Researcher: The target is Lectin-D2 from Phytolacca americana: APECGERASGKRCPNGKCCSQWGYCGTTDNYCGQGCQSQCDYWRCGRDFGGRLCEEDMCCSKYGWCGYSDDHCEDGCQSQCD

The starting binder is a nanobody, numbered sequentially along its chain: QVQLQESGGGLVQPGGSLRLSCAASGSTSSFQLMGWYRQTPGNQRELVATIRYRGRTNYADSLKGRFTISRENAENTVYLQMNSLKPEDTAIYYCKYIYVESPRGRYDYWGQGTQVTVSS

What does the site look like?

Modeller: It combines the target's aromatic Y42, W43, W65 and Y68 with its acidic E56, D57, D70, E74 and D82. The binder's CDR1 lies by Y68 and S69, CDR2 faces D57, D70, E74 and Q80 to D82, and CDR3 reaches W43 and E56. Every structure and binding effect here is computed, not measured.

Researcher: Might the binder's R104F variant be expected to bind more poorly?

Modeller: No, predicted binding is similar. In CDR3, R104 forms a salt bridge with the target's D29 and rests against W43 and W65. Phenylalanine only grazes T27, T28 and W43, so the arginine's contacts seem dispensable. The starting sequence remains the working design.

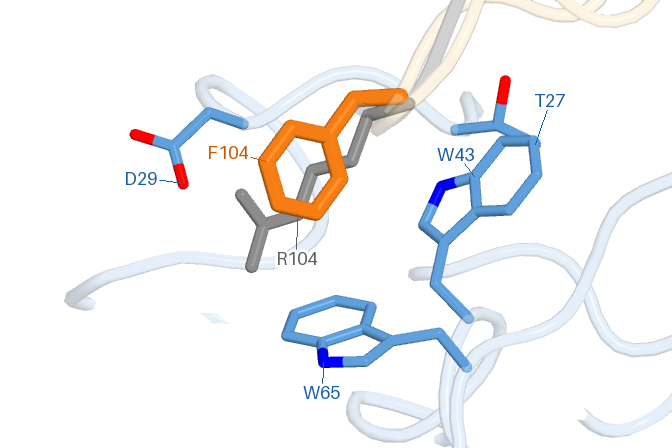
R104F near the target's T27, D29, W43 and W65, with the old side chain gray, the new one orange and target residues blue. The close-ups each come from a single predicted structure, whose polar contacts are dashed; the text counts only contacts that most of the models share.

Researcher: Any binding penalty from G105I, next door?

Modeller: None; the prediction is a bonus. Both residues merely brush the target's W43, so contacts don't explain it, though replacing flexible glycine may steady CDR3. G105I joins the working design.

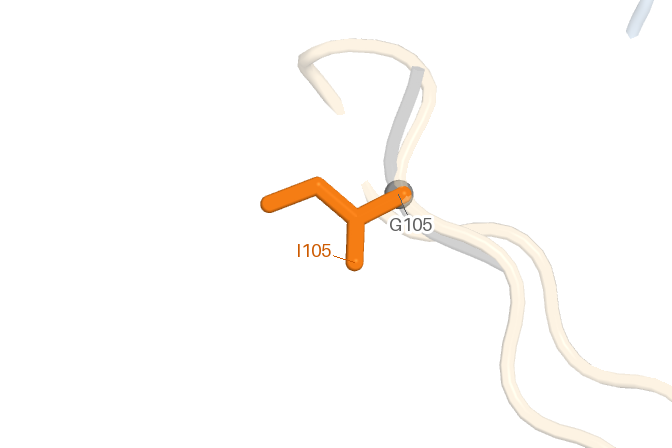
G105I, with no target residue close enough to be drawn.

Researcher: Should I expect Q32H, in CDR1, to leave binding intact or change it?

Modeller: Expect it intact. Glutamine and histidine each skim the target's Y68, suggesting a peripheral position. Q32 stays.

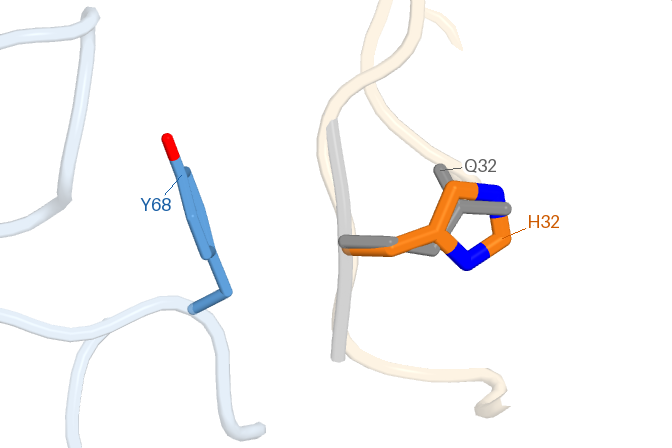
Q32H beside the target's Y68.

Researcher: Is R52T, in CDR2, expected to keep, gain or lose binding?

Modeller: It is predicted to lose a great deal. R52 hydrogen-bonds to the target's backbone at D57, Q80 and C81, lies against Y68 and forms a salt bridge with D82. Short, uncharged threonine can hardly span that network, and the design has no reliable pose. R52 stays.

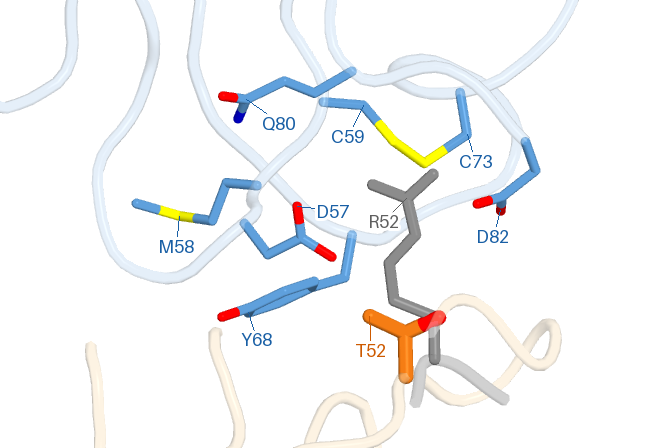
R52T among target residues including D57, Y68, Q80 and D82.

Researcher: Where does N58G stand relative to the working design?

Modeller: Level with it in predicted binding. The binder's N58, in CDR2, has only a glancing contact with the target's D57, and glycine has no lasting one. Little seems to depend on it, and the swap is not kept.

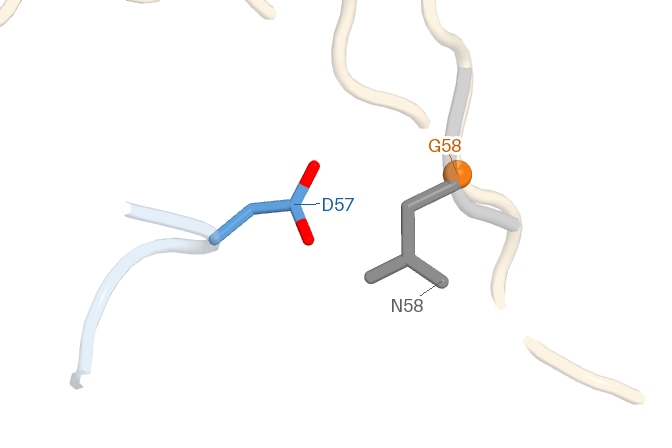
N58G near the target's D57.

Researcher: Might F31Y, in CDR1, be expected to weaken binding?

Modeller: No, it should be similar. F31 sits against the target's S69, and tyrosine against both S69 and Y68. The added hydroxyl and wider contact bring no evident benefit, so the working design is unchanged.

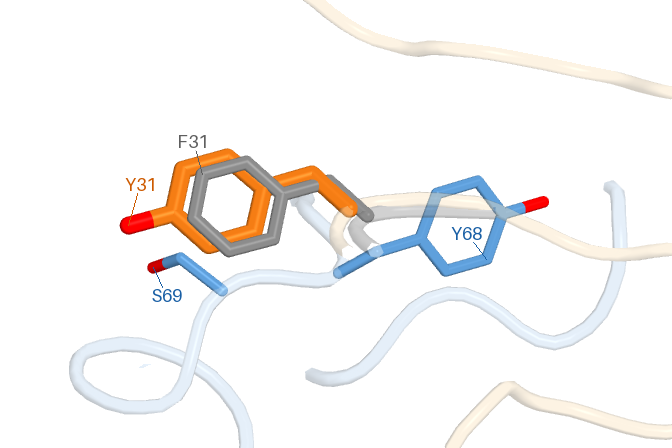
F31Y beside the target's Y68 and S69.

Researcher: Any binding penalty from R104V?

Modeller: Yes, a penalty is predicted. In the working design R104 leans on the target's W43 and W65, now without the D29 salt bridge. Valine meets the same rings, so the contacts don't account for the loss. The swap is dropped.

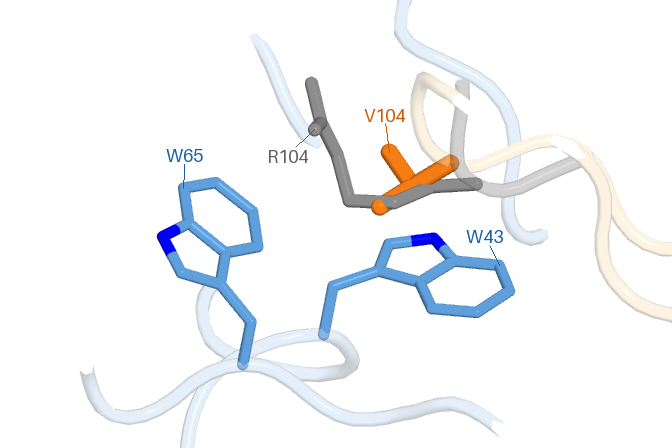
R104V against the target's W43 and W65.

Researcher: Should I expect R52W to leave binding intact or change it?

Modeller: Expect a large change for the worse. No dependable pose emerges. Tryptophan is big, but it lacks the charge for the target's D82 and arginine's fan of hydrogen-bond donors for the backbone, so bulk is probably no substitute. R52 stays.

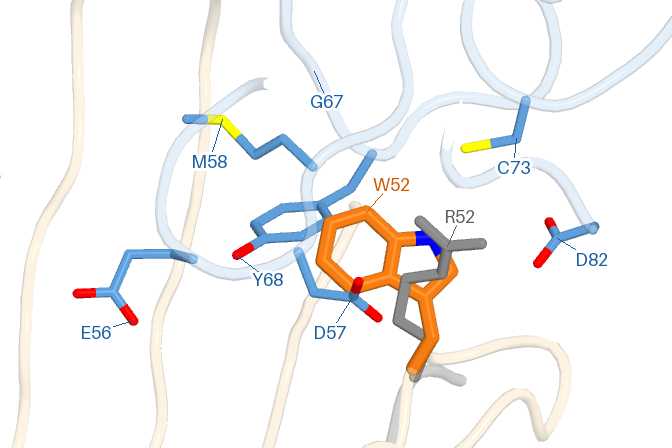
R52W laid onto the earlier design's pose, with target residues including D57, Y68 and D82.

Researcher: Is L33P, in CDR1, expected to keep, gain or lose binding?

Modeller: It is likely to lose binding. L33 nestles against the target's E56 and Y68, while proline retains only Y68. Elsewhere the binder's F31 picks up D70 and its P103 picks up W65, but these apparently don't make up for leucine's fit. L33 stays.

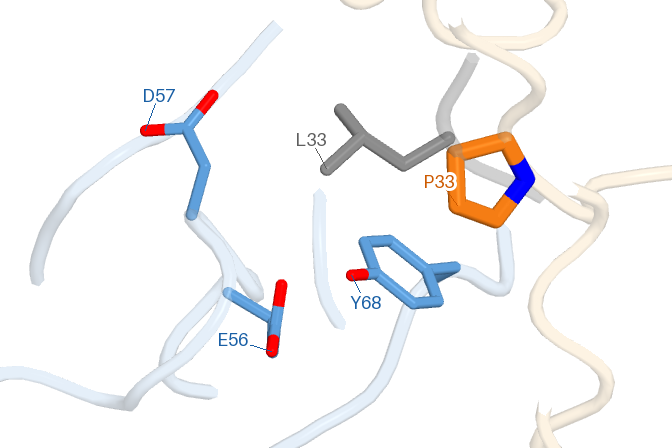
L33P near the target's E56, D57 and Y68.

Researcher: Where does R52Y stand relative to the working design?

Modeller: Far behind in predicted binding, and its placement on the target is uncertain. Tyrosine offers a ring and a hydroxyl, yet like threonine and tryptophan it is neutral. The likely need is arginine's combination of reach, charge and hydrogen bonding, so R52 remains.

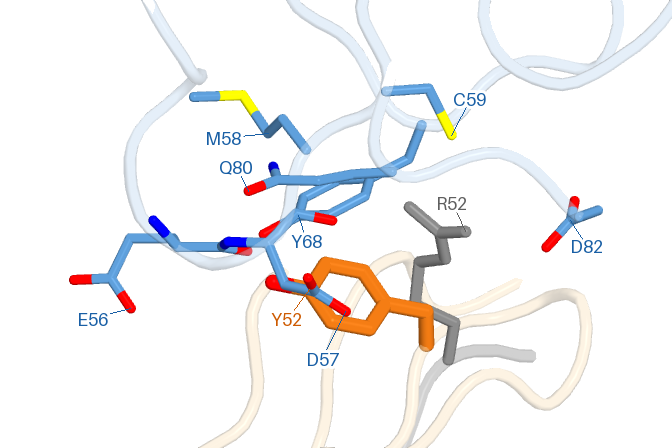
R52Y laid onto the earlier design's pose, with target residues including D57, Y68, Q80 and D82.

Researcher: Might R104P be expected to bind more poorly?

Modeller: No, it should bind better. Proline lies against the target's W43 and W65, as arginine does. Since valine meets them too and fares worse, hydrophobic contact alone is an unlikely reason. Proline's ring may hold CDR3 in a suitable shape, and it often sits well on aromatic faces. R104P joins G105I in the working design.

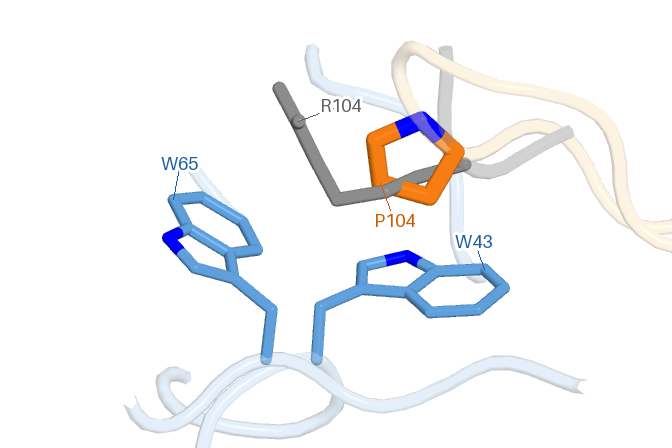
R104P against the target's W43 and W65.

Researcher: Any binding penalty from R106L, in CDR3?

Modeller: Yes, the prediction shows a penalty. R106 hydrogen-bonds to the target's Y42, lies along W43 and E56, and forms a salt bridge with E56. Leucine keeps only W43. The binder's R56 also loses its packing on D57 while gaining a hydrogen bond to the C81 backbone, and P104 slips off W65. Losing arginine's polar tip probably drives the cost, and R106 stays.

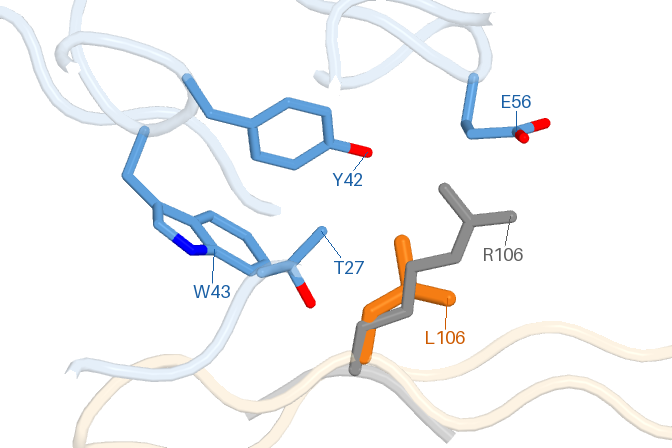
R106L near the target's T27, Y42, W43 and E56.

Researcher: Should I expect L33I to leave binding intact or change it?

Modeller: Expect it to become much worse. Leucine's fit against the target's E56 and Y68 gives way to a design with no trustworthy pose. Isoleucine is the same size but branches nearer the backbone. Together with proline, this suggests that shape matters here beyond hydrophobicity. L33 stays.

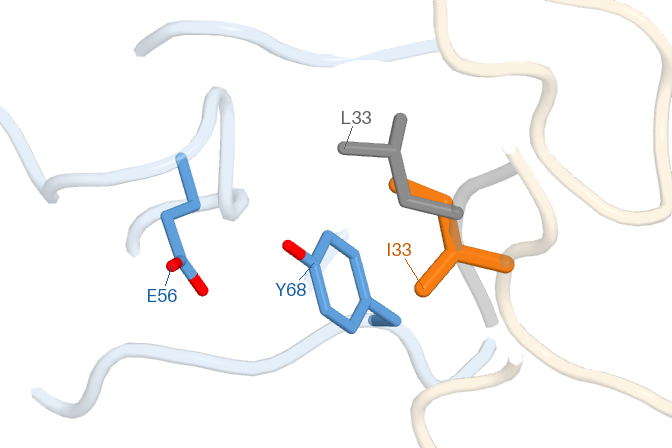
L33I beside the target's E56 and Y68.

Researcher: Is R106N expected to keep, gain or lose binding?

Modeller: A heavy loss is predicted. Asparagine touches the target's W43 but gives up Y42 and E56. The loop's contacts shift too: the binder's P103 gains W43 and W65, while P104 trades W65 for T28. Like leucine, asparagine lacks arginine's length and charge, and it may suffer more for offering W43 less nonpolar surface. R106 remains.

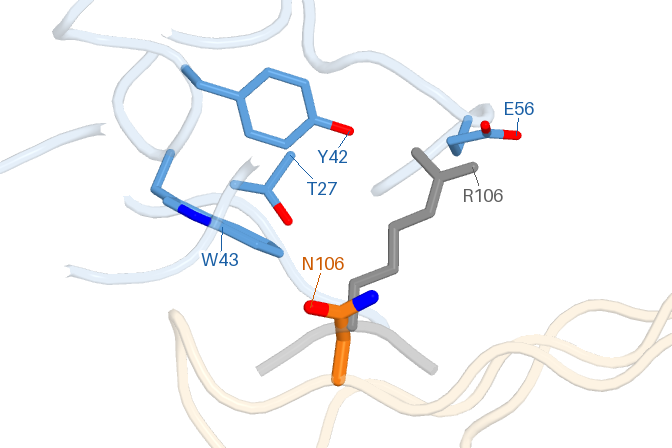
R106N near the target's T27, Y42, W43 and E56.

Researcher: Where does the binder's R56N stand relative to the working design?

Modeller: Far behind in predicted binding. In CDR2, R56 rests on the target's D57 and Q80 and forms a salt bridge with D57. Asparagine meets D82 instead. The binder's R52 gains a salt bridge to D57 and a contact with C59, without rescuing the design. This acidic patch seems to favor having both arginines, so R56 stays.

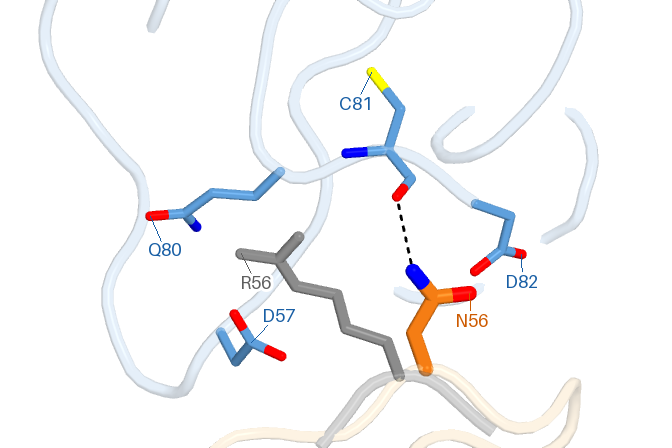
R56N near the target's D57, Q80, C81 and D82.

Researcher: Might F31N be expected to bind more poorly?

Modeller: No, better binding is predicted. F31 now lies against the target's Y68 and S69, and asparagine keeps only S69, so added contact is not the explanation. With tyrosine making no difference, a smaller polar side chain may simply suit this spot better than a ring. F31N enters the working design.

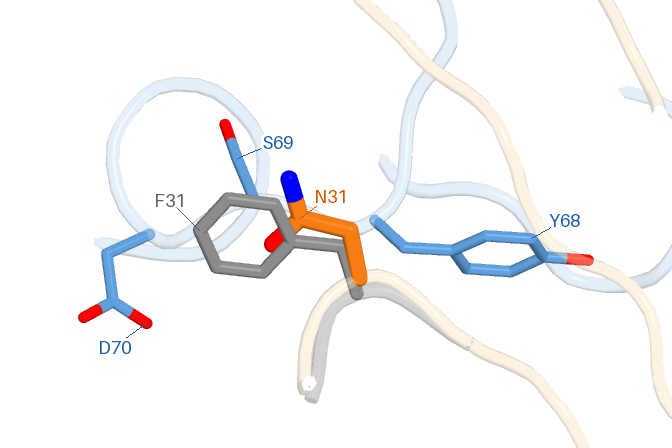
F31N near the target's Y68, S69 and D70.

Researcher: Any binding penalty from S30R, in CDR1?

Modeller: None is predicted, and no bonus either. Serine grazes the target's Y68, and arginine grazes D70 without forming a salt bridge. A positive charge merely near an acid appears to add little. S30 stays.

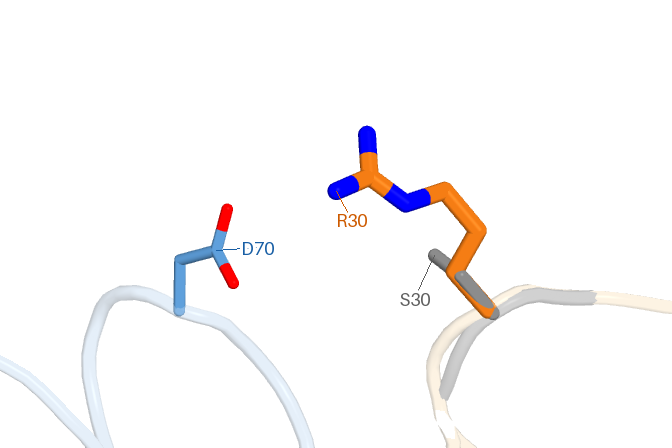
S30R near the target's D70.

Researcher: With N31 now beside it, should I expect Q32H to leave binding intact or change it?

Modeller: Again, expect it intact. Either side chain makes only light contact with the target's Y68, and the swap is not taken up.

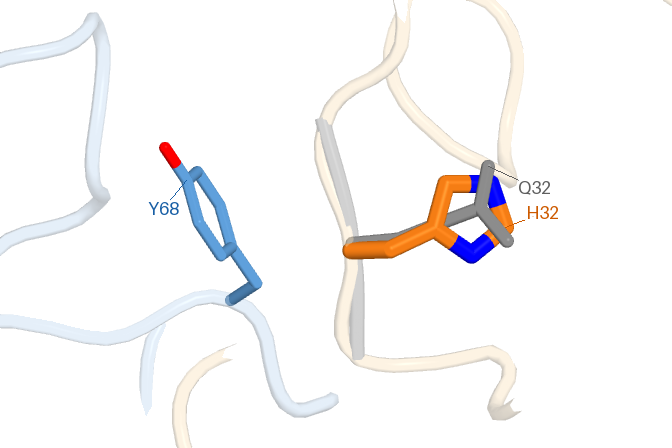
Q32H next to the target's Y68.

Researcher: Is Y53R, in CDR2, expected to keep, gain or lose binding?

Modeller: It is likely to lose binding. Neither residue holds a stable contact with the target, so the effect is probably indirect. The binder's K96 gains a salt bridge with the target's E56 while its I98 loses Y68, hinting at a less favorable seating. Y53 stays.

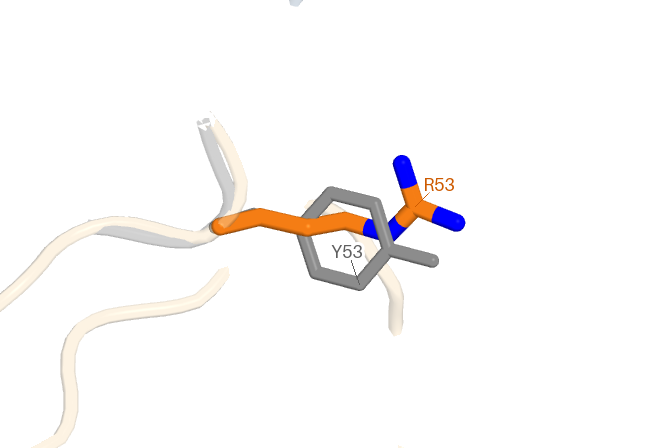
Y53R, with no target residue near enough to be drawn.

Researcher: Which design is best overall?

Modeller: The one carrying G105I, R104P and F31N. It is predicted to bind far better than the start, with a confidently modelled interface.

Its sequence is: QVQLQESGGGLVQPGGSLRLSCAASGSTSSNQLMGWYRQTPGNQRELVATIRYRGRTNYADSLKGRFTISRENAENTVYLQMNSLKPEDTAIYYCKYIYVESPPIRYDYWGQGTQVTVSS

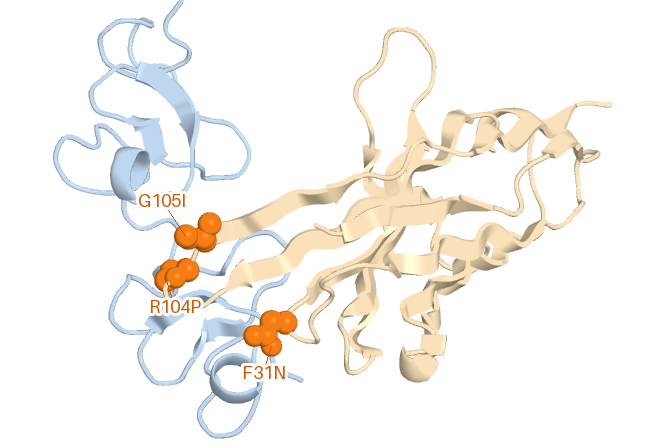
The whole final complex, with the target pale blue, the binder pale orange and side chains that differ from the start as orange spheres.

Researcher: What does this target want from a binder?

Modeller: The predictions favor arginines that reach its acidic groups: R52 at D82 and the nearby backbone, R56 at D57, and R106 at E56 and Y42. The binder's R54 also pairs with D70 and E74, though no swap tests it.

Around the target's aromatic rings, they favor well-shaped nonpolar side chains: L33 on Y68, and P104 on W43 and W65. The binder's I98 and V100 also cover Y68, but are likewise untested. Isoleucine is preferred to glycine at binder position 105, and asparagine to an aromatic ring at 31, while positions 30, 32 and 58 tolerate the swaps tried.

The predictions argue against neutral replacements for R52, R56 or R106, isoleucine or proline at 33, valine at 104 and arginine at 53. Positive charge seems to help where it has a well-placed partner, and even a swap as conservative as leucine to isoleucine can be costly.